The target is a YCII-related domain-containing protein from Bacteria.

Target sequence: MKTYVMAFLKRGPNRSQDSITAANLQRSHLDNITKLAQMGKLVVAGPFLDTGDLRGIYIFDVATIEQAKKLTETDLAIQQGTLVMELKLWYGSAALLKTNEIHKKIAKVEI

Starting nanobody, numbered sequentially along the chain: EVQLVESGGGLVQAGGSLRLSCVASGIIISLYILAWYRQPPGNERDWVATILFRGTLYADSVKGRFTVSRDNAKNTLYLQMNSLEPEDTATYYCWDRDDDIWGQGTLVTVSS

The predicted pose of the binder on its target:
């Protein structure tokens, strides 16, 4: 067991975008997830699949809310206000530290 | 502008098949989580199927009968509907989860 920061990704106030802006935000958002995972900071990321305003979660391996907040600000979707995050300290399994390593092995086989 | 346009609906006999199309513009569908929903007459929209980055999910009521797929070259999402039943009668919508955009829908009517 260890402390993480869970981010709840919610639909943000900026909902209207042209097609060029939407495509740029989507690619930048996905690339940022990959970058933070490669740095070992983002250990879980997952979208919710229903139509609700709660869009997904992240779990960060950081000690404080402020550290997590700085990481969220690297996401262009957060910067542009299409997503917002609510950050909470979360006590969970230390096995989550292995998630990115295990994912690479499974994805390599399935790709 | 991001747009989704459904087509392929119509009248079909029970046991028959239809393929619905959802042509997307303003996005590259391979980067998106997309879904099919349906709204039976006088009812709320119900989830039908979702296409993920890798893999697909189906509502229990359509498993084994419906198949969601995409053609990235045509930027088009498909719903192949087989063994249609009268309770499949609905307006079918495609949904872009990531942008929260809906198409205008295509009506499917299954007669007994």
């Amino acid at each position: 067991m260890k402390t993480y920061v869970m981010a709840f990704l919610k639909r943000g106030p900026n909902r209207s975008q042209d097609s060029i802006t939407a495509a740029n935000l989507q690619r930048s958002h996905l690339d940022n997830i990959t970058k933070l995972a490669q740095m070992g900071k983002l250990v879980v990321a997952g979208p919710f699949l229903d139509t609700g305003d709660l869009r997904g979660i992240y779990i960060f391996d950081v000690a404080t809310i402020e550290q997590a907040k700085k990481l969220t600000e690297t996401d262009l979707a957060i910067q542009q206000g299409t997503l917002v995050m609510e950050l909470k300290l979360w006590y969970g399994s230390a096995a989550l530290l292995k998630t990115n390593e295990i994912h690479k092995k499974i994805a390599k086989v399935e790709i | 502008e991001v747009q989704l346009v459904e087509s392929g609906g119509g009248l079909v006999q029970a046991g028959g098949s239809l393929r619905l199309s959802c042509v997307a513009s303003g996005i590259i569908i391979s980067l998106y989580i997309l879904a099919w929903y349906r709204q039976p007459p006088g009812n709320e929209r119900d989830w039908v199927a979702t296409i993920l980055f890798r893999g697909t999910l189906y509502a229990d009521s359509v498993k084994g009968r419906f198949t969601v797929s995409r053609d990235n070259a045509k930027n088009t999402l498909y719903l192949q509907m087989n063994s249609l039943e009268p309770e499949d009668t609905a307006t079918y919508y495609c949904w872009d989860r990531d942008d929260d955009i809906w198409g205008q829908g295509t009506l499917v009517t299954v007669s007994s």

Every structure and every change in binding described here is computed; nothing has been measured in the lab.

**Step 1: W95N and D100S**

W95N and D100S both fall in CDR3, and together they cause a large drop in predicted affinity. In the starting design, which is the first reference, the binder's Trp95 lies against the target's Asp50 and Thr51, while its Asp100 forms a salt bridge with the target's Arg11. Asn95 is much smaller than tryptophan and Ser100 carries no charge, so the likely loss is a broad contact at one position and a charge pair at the other. The model finds no dependable placement for the variant, and the two effects can't be separated. Mutations join the reference only when they come out ahead, so it stays as it was.

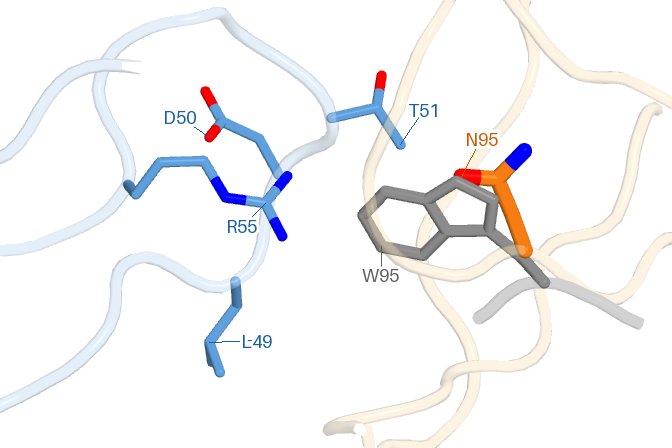
Close-up of W95N, with the old side chain in gray, the new one in orange and the target's Leu49, Asp50, Thr51 and Arg55 in blue. Here and below, any dashes link polar atoms that lie close in one sampled model; the text counts only contacts that most of the models share.

**Step 2: I33N, R54Q and W95F**

This step combines I33N in CDR1, R54Q in CDR2 and W95F in CDR3, and it scores far below the reference. Before the change, the binder's Ile33 packs on the target's Pro47 and Leu49. Arg54 reaches the far end of the target chain, where its side chain hydrogen-bonds to the backbone of Glu110 and rests on Ile111. Trp95 covers Asp50 and Thr51. None of these contacts can be traced afterwards, because the predicted complex is no longer reliable. Polar Asn33 is probably a poor match for the greasy Pro47 and Leu49, but the share of blame due to Gln54 or Phe95 remains unknown.

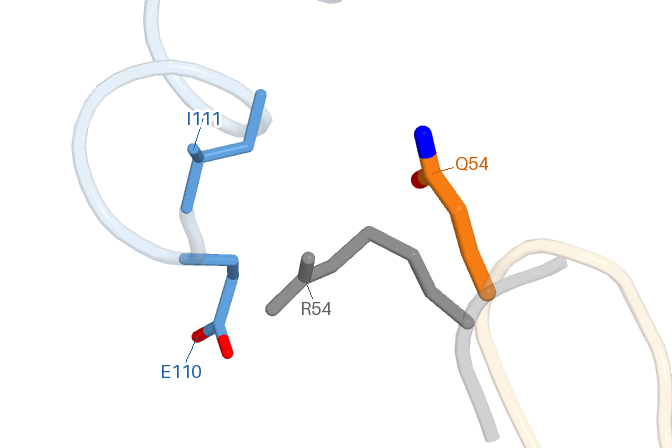
Close-up of R54Q, with the variant laid onto the earlier design's pose, beside the target's Glu110 and Ile111.

**Step 3: I33W, R97Y and D98H**

With I33W in CDR1 and R97Y and D98H in CDR3, the variant is expected to be a much weaker binder. The reference's Arg97 does a great deal: it packs on the target's Pro47 and Arg55, its side chain hydrogen-bonds to the backbone of Phe48 and Arg55, and its own backbone bonds to Arg55, all despite sitting near that residue's like charge. Asp98 packs on the target's Gln26. Tyrosine lacks arginine's charge and has fewer polar groups, so it probably can't replace that set of bonds. Trp33 keeps the hydrophobic character of isoleucine but is far bulkier. The prediction gives no trustworthy pose in which to judge any of the three separately.

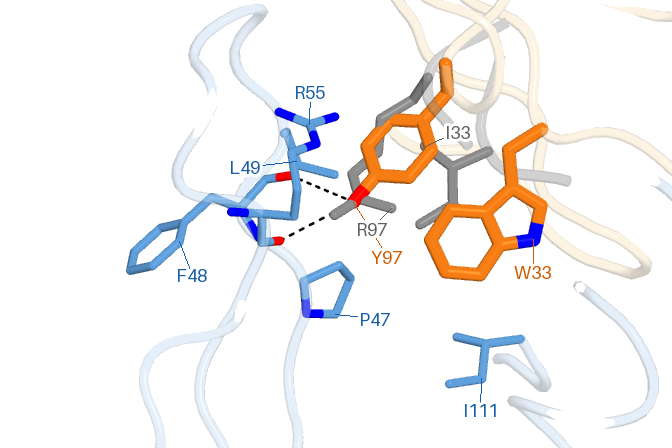
Close-up of R97Y and I33W, with the target's Pro47, Phe48, Leu49, Arg55 and Ile111.

**Step 4: G26H, W95R and D99Y**

G26H at the start of CDR1, together with W95R and D99Y in CDR3, comes out behind the reference in the prediction, by a plain margin. Trp95's packing on the target's Asp50 and Thr51 shrinks to a faint touch on Thr51 once arginine takes its place. The flat aromatic surface is gone, which may be what costs the most. His26 and Tyr99 make only marginal contacts, much like the residues they replace. The binder also shifts: Arg97 now packs on Asp50 and Thr51, but Ile33 loses Leu49 and Tyr37 loses Thr51.

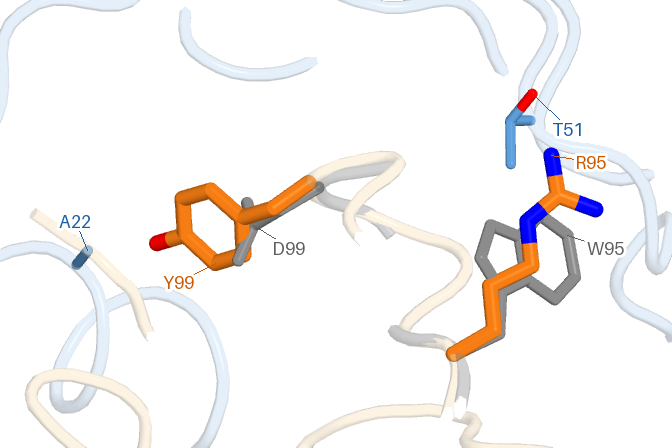
Close-up of W95R and D99Y, with the old binder laid onto the new pose, near the target's Ala22 and Thr51.

**Step 5: I28P, S30G and D99N**

I28P and S30G in CDR1, with D99N in CDR3, leave predicted affinity essentially unchanged. The contacts agree with that. Ile28 only grazes the target's Arg27, and Pro28 only grazes Ala23. Neither Ser30 nor Gly30 holds a lasting contact, and residue 99 skims Ala22 as either aspartate or asparagine. These side chains probably contribute little in this pose, so changing them matters little. With no gain to keep, the reference retains Ile28, Ser30 and Asp99.

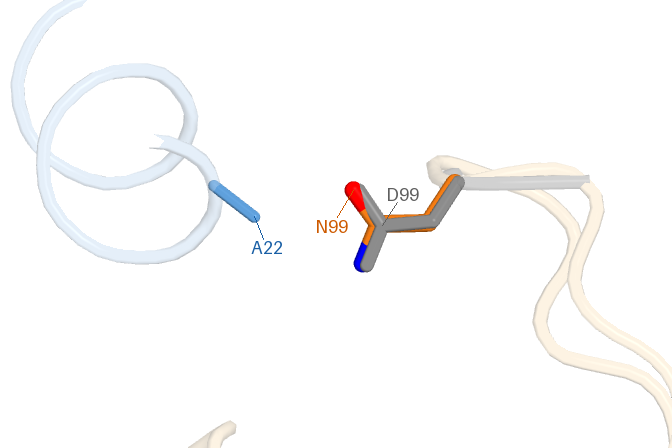
Close-up of D99N beside the target's Ala22.

**Step 6: G26P, Y32N and I33N**

Three CDR1 mutations, G26P, Y32N and I33N, send predicted affinity down sharply. In the reference, Tyr32 packs on the target's Gln26 and Ile33 on Pro47 and Leu49, whereas Gly26 has only slight contact with Ser19 and Ala23. Both asparagines are smaller and more polar than the residues they replace, which probably weakens the packing of this loop. The model can't place the variant with confidence, so the effect of Pro26 can't be told apart from theirs.

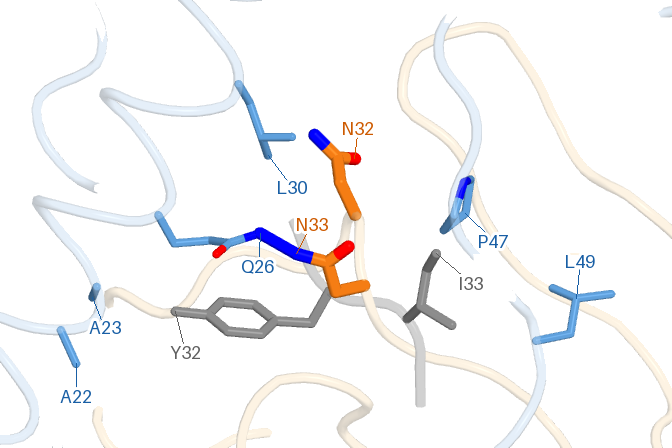
Close-up of I33N and Y32N, with the target's Ala22, Ala23, Gln26, Leu30, Pro47 and Leu49.

**Step 7: G26A, I33E and D98E**

G26A and I33E in CDR1, plus D98E in CDR3, score far below the reference. Ile33 is the hydrophobic residue set against the target's Pro47 and Leu49, and glutamate brings a negative charge to that spot, a probable mismatch. D98E keeps the charge but lengthens the side chain that rests on Gln26. Gly26 has little contact to lose. Once again no credible arrangement emerges, so the contacts after the change can't be read.

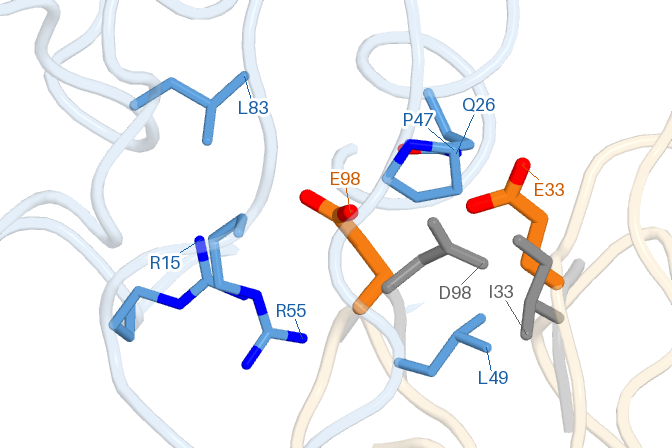
Close-up of D98E and I33E, with the target's Arg15, Gln26, Pro47, Leu49, Arg55 and Leu83.

**Step 8: G26N, Y32L and D100G**

G26N and Y32L in CDR1, with D100G in CDR3, make an expected weaker binder, though not a collapse. Asn26 gains packing on the target's Ser19. Against that, Leu32 holds no steady contact where Tyr32 had packed on Gln26, and Gly100 merely brushes Arg11 where Asp100 had formed a salt bridge. Glycine has no charged side chain to pair with Arg11, a likely part of the loss. The small gain at position 26 evidently doesn't make up for the rest.

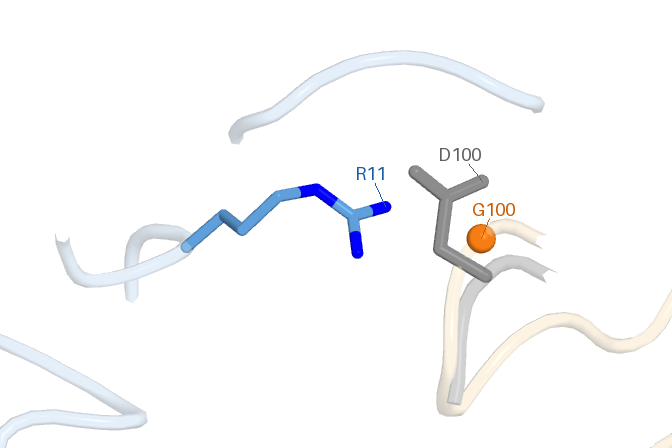
Close-up of D100G beside the target's Arg11.

**Step 9: L31R and L57A**

L31R in CDR1 and L57A in CDR2 lower predicted affinity plainly. Arg31 preserves much of what Leu31 does: its backbone still hydrogen-bonds to the target's Gln26, and its side chain still packs on Leu30. What is new is a positive charge close to the target's Arg27, and that repulsion may explain the result. Ala57 gives up Leu57's slight touch on Leu49, a smaller change on paper but one that can't be ruled out as a contributor.

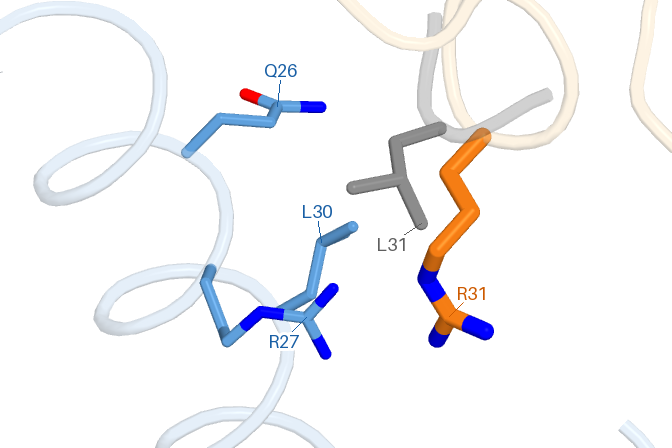
Close-up of L31R, with the target's Gln26, Arg27 and Leu30.

**Step 10: Y32S and L57Y**

Y32S in CDR1 and L57Y in CDR2 come out behind the reference. Ser32 exchanges the packing of Tyr32 on the target's Gln26 for a hydrogen bond to the same residue. Serine offers far less surface than tyrosine, so the bond probably doesn't repay the lost contact. Tyr57 drops the light touch that Leu57 has on Leu49, and Asp98, though not mutated, stops packing on Gln26.

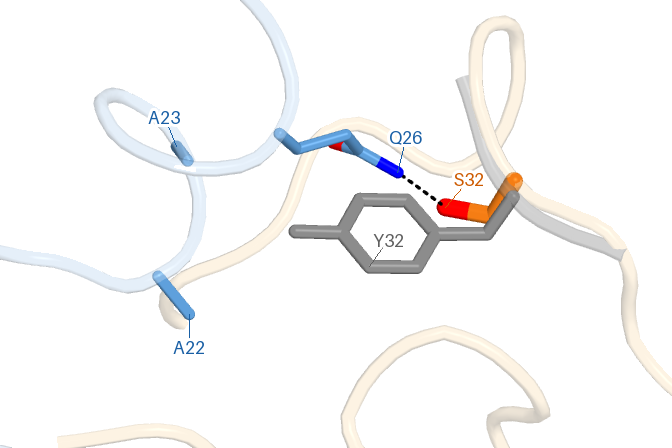
Close-up of Y32S, with the target's Ala22, Ala23 and Gln26.

**Step 11: L57P, D98N and D100R**

L57P in CDR2, with D98N and D100R in CDR3, is predicted to bind less well than the reference, even though it gains many contacts. Pro57 packs on the target's Leu49. Asn98 hydrogen-bonds through its backbone to Arg11 and Arg15, and through its side chain to Gln26 and Arg55. Arg100 forms a salt bridge with Asp53 and bonds to the backbone of Thr51, but it also puts a positive charge near Arg11, where Asp100 had supplied a negative one. That reversal may count against it. The pose moves as well, and Tyr32 loses Gln26 while Ile33 loses Pro47.

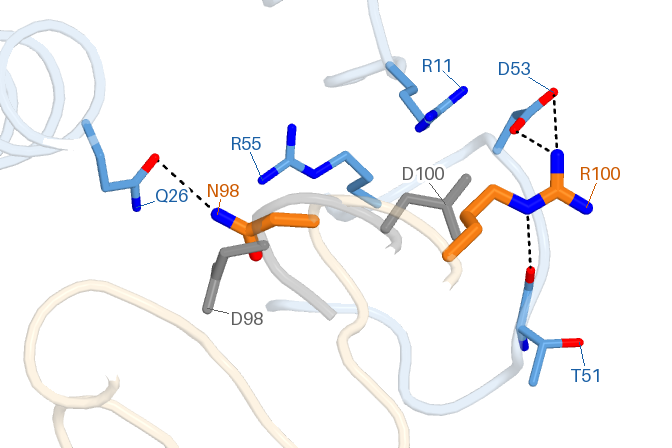
Close-up of D100R and D98N, with the target's Arg11, Gln26, Thr51, Asp53 and Arg55.

**Step 12: L31I and R97D**

L31I in CDR1 and R97D in CDR3 bring a severe fall in predicted affinity. Leu31 to isoleucine is a mild exchange of one hydrophobic residue for another, at a spot that packs on the target's Leu30. R97D is drastic: a long, positively charged side chain becomes a short, negative one. Asp97 probably can't span the same bonds to the backbone of Phe48 and Arg55, even though its charge is opposite to that of Arg55. No firm pose is available to test this.

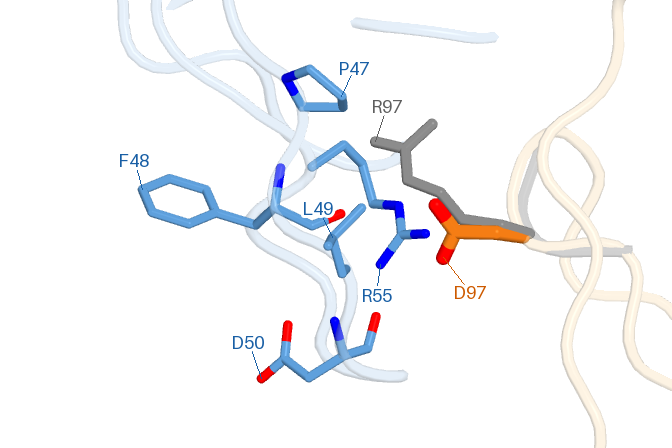
Close-up of R97D, with the variant laid onto the earlier design's pose, near the target's Pro47, Phe48, Leu49, Asp50 and Arg55.

**Step 13: G26M, L57E and R97K**

G26M in CDR1, L57E in CDR2 and R97K in CDR3 together score far below the reference. R97K is the gentlest change yet at position 97, since lysine is also long and positive. It has fewer groups for hydrogen bonding than arginine, so charge alone may not be enough here. Met26 and Glu57 replace residues with only slight contacts, but either could still do harm, and the predicted complex is too uncertain to show which mutation matters most.

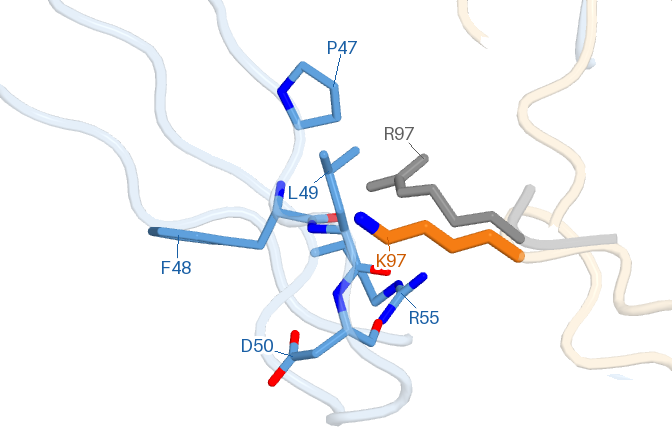
Close-up of R97K, with the variant laid onto the earlier design's pose, near the target's Pro47, Phe48, Leu49, Asp50 and Arg55.

**Step 14: S30D, L31V and Y32F**

Three neighbors in CDR1 change here, S30D, L31V and Y32F, and predicted affinity rises plainly. Asp30 forms a salt bridge with the target's Arg27, where Ser30 had no steady contact. Val31 keeps the backbone hydrogen bond to Gln26 and packs on Gln26, Arg27 and Leu30. Phe32 spreads over Ala22, Ala23 and Gln26. The pose shifts so that Ile28 packs on Ser19, Ile20 and Ala23, at the price of contacts to Leu49 and Thr51 from Ile33, Leu52 and Tyr37. The new charge pair is a plausible source of the gain, but the three mutations aren't tested apart. All three enter the reference.

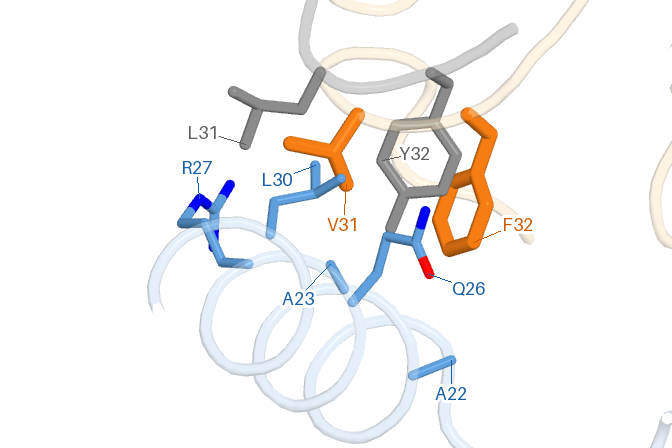
Close-up of L31V and Y32F, with the target's Ala22, Ala23, Gln26, Arg27 and Leu30.

**Step 15: I28Q, F53I and R97I**

Tried on the new reference, I28Q in CDR1, F53I in CDR2 and R97I in CDR3 make a far weaker predicted binder. Arg97 now hydrogen-bonds through its side chain to the backbone of the target's Phe48, Asp50 and Arg55, and through its backbone to Thr51. Ile97 has only packing on Leu49 to show in return. A purely hydrophobic side chain can't make those polar bonds, a likely major cost. Gln28 keeps Ala23 but loses Ser19 and Ile20, while Ile53 still packs on Leu30 as Phe53 does.

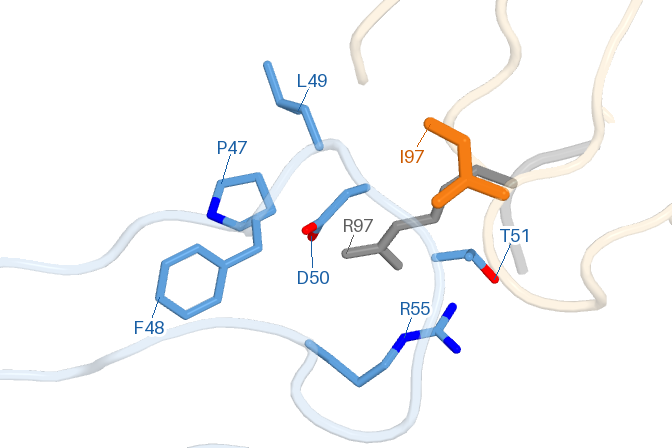
Close-up of R97I, with the target's Pro47, Phe48, Leu49, Asp50, Thr51 and Arg55.

**Step 16: R97L and D99Q**

R97L and D99Q, both in CDR3, put the variant below the reference by a plain margin. Leu97 packs on the target's Leu49 and forms a backbone hydrogen bond to Arg11, but the side-chain bonds of Arg97 disappear, as expected for a residue with no polar group. Gln99 adds only faint touches on Arg11 and Ala22. The binder moves too: Asp98 gains a hydrogen bond to Gln26 and Tyr37 packs on Thr51, while Ile28 loses Ser19 and Ile20.

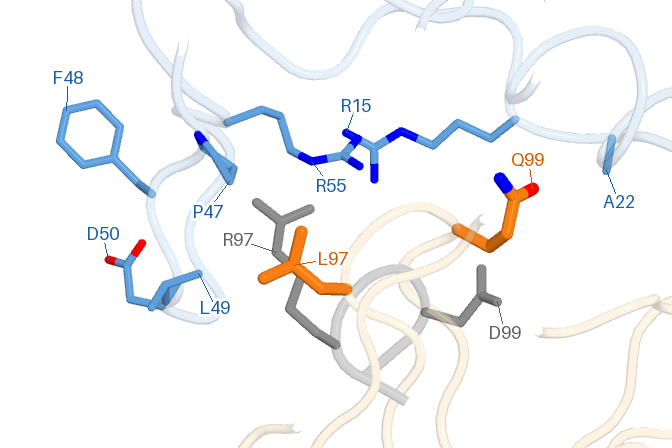
Close-up of R97L and D99Q, with the target's Arg15, Ala22, Pro47, Phe48, Leu49, Asp50 and Arg55.

**Step 17: I28Q and V31H**

I28Q and V31H, both in CDR1, reduce predicted affinity. Neither Gln28 nor His31 holds a steady contact, so the packing of Ile28 on the target's Ser19, Ile20 and Ala23 is lost, along with everything Val31 does at Gln26, Arg27 and Leu30. Both replacements are more polar, which probably suits this hydrophobic packing less well. The pose shifts, breaking the Asp30 salt bridge with Arg27 and pulling Phe32 off Ala22 and Ala23. Renewed packing of Ile33 on Leu49 and Tyr37 on Thr51 doesn't compensate.

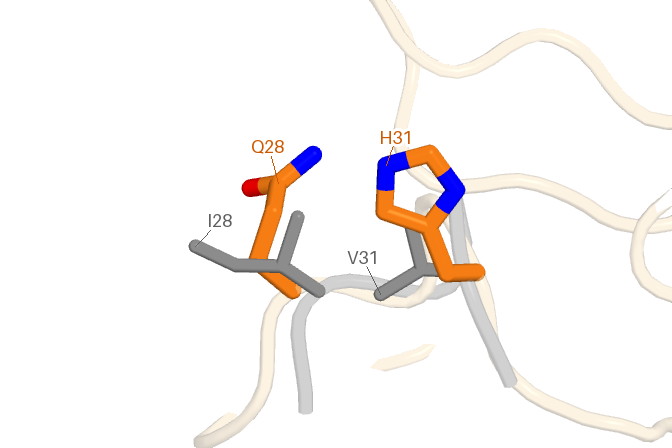
Close-up of V31H and I28Q, with the old binder laid onto the new pose and no target residue close enough to be drawn.

**Step 18: D30E and L52I**

D30E in CDR1 and L52I in CDR2 look conservative, yet the variant falls far behind in the prediction. Glu30 has the same charge as Asp30 but a longer side chain, and it makes no steady contact where Asp30 had paired with the target's Arg27. Length may therefore matter as well as charge. Ile52 has only marginal contact with Pro47 and Leu49. In the shifted pose, Ile28 loses Ser19 and Ile20 and Phe32 loses Ala22, though Asp98 gains contact with Gln26. These changes don't fully account for so large a drop.

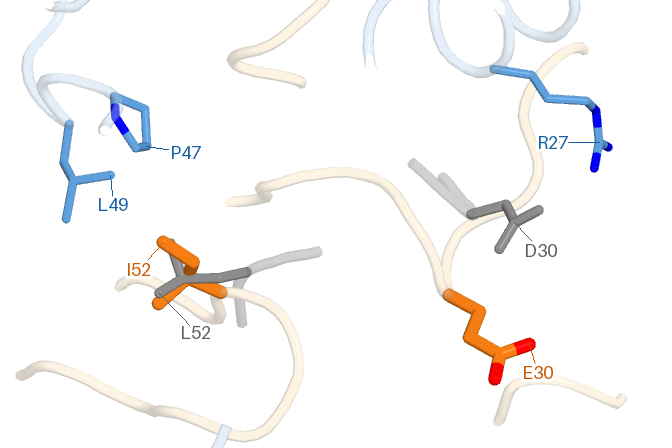
Close-up of L52I and D30E, with the target's Arg27, Pro47 and Leu49.

**Step 19: F32Y and L34F**

F32Y and L34F, both in CDR1, come out plainly ahead of the reference. Tyr32 is the residue the starting design had, now set beside Asp30 and Val31. It still packs on the target's Gln26, and its side chain hydrogen-bonds to the backbone of Ala22, a bond that phenylalanine, with no polar group, can't make. That bond may help explain the gain. Phe34 makes no steady contact with the target, as was true of Leu34, so any contribution from it isn't visible at the interface. Ile28 gives up Ser19. Both mutations are carried forward.

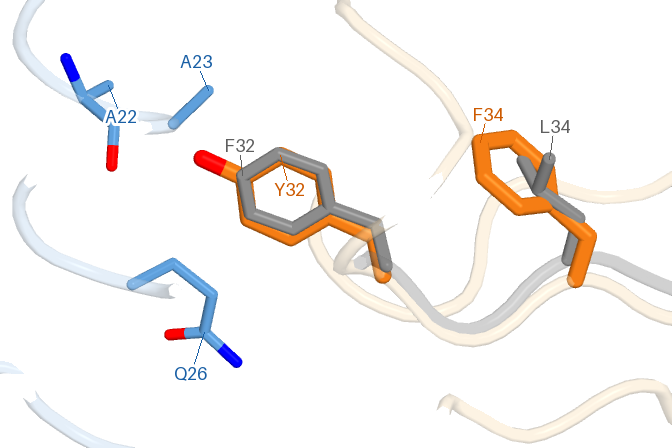
Close-up of F32Y and L34F, with the target's Ala22, Ala23 and Gln26.

**The design at the end**

The last reference is the best design overall, predicted to be far stronger than the start. It differs from it by S30D, L31V and L34F, and its modelled interface is held with moderate confidence.

Final sequence: EVQLVESGGGLVQAGGSLRLSCVASGIIIDVYIFAWYRQPPGNERDWVATILFRGTLYADSVKGRFTVSRDNAKNTLYLQMNSLEPEDTATYYCWDRDDDIWGQGTLVTVSS

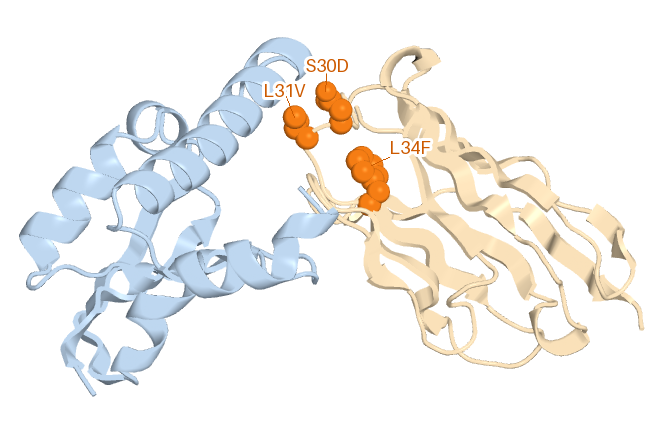
The whole final complex, with the target in pale blue, the binder in pale orange and the side chains that differ from the start as orange spheres.

**What this target wants from a binder**

The predictions favor a CDR1 that meets the target's helical surface with a mix of charge and packing. At position 30, aspartate suits Arg27; glycine is neutral in the original setting, and glutamate loses the pairing. Position 31 favors a compact hydrophobic residue such as valine, while arginine and histidine both appear in weaker variants. Position 32 favors an aromatic: tyrosine and phenylalanine both occur in strong designs, whereas asparagine, leucine and serine accompany losses. Isoleucine at 28 is worth keeping once the loop packs on Ile20 and Ala23, though it mattered little before that.

Ile33 faces Pro47, and every set that replaces it, with asparagine, tryptophan or glutamate, does much worse. In CDR3, Arg97 looks central because its side chain bonds to the backbone of Phe48, Asp50 and Arg55. Tyrosine, aspartate, lysine, isoleucine and leucine all come with losses. Trp95 offers broad packing on Asp50 and Thr51, and asparagine, phenylalanine and arginine all fare worse there. Keeping Asp98 and Asp100 is also favored: the final model pairs Asp98 with Arg55 and packs Asp100 on Thr51.

The things to avoid are added positive charge near Arg11 or Arg27, polar residues facing Pro47 and Leu49, and the loss of Arg97. Most of these mutations were tried in combination, so the lessons for single positions remain provisional, especially for 33, 95, 97 and 98.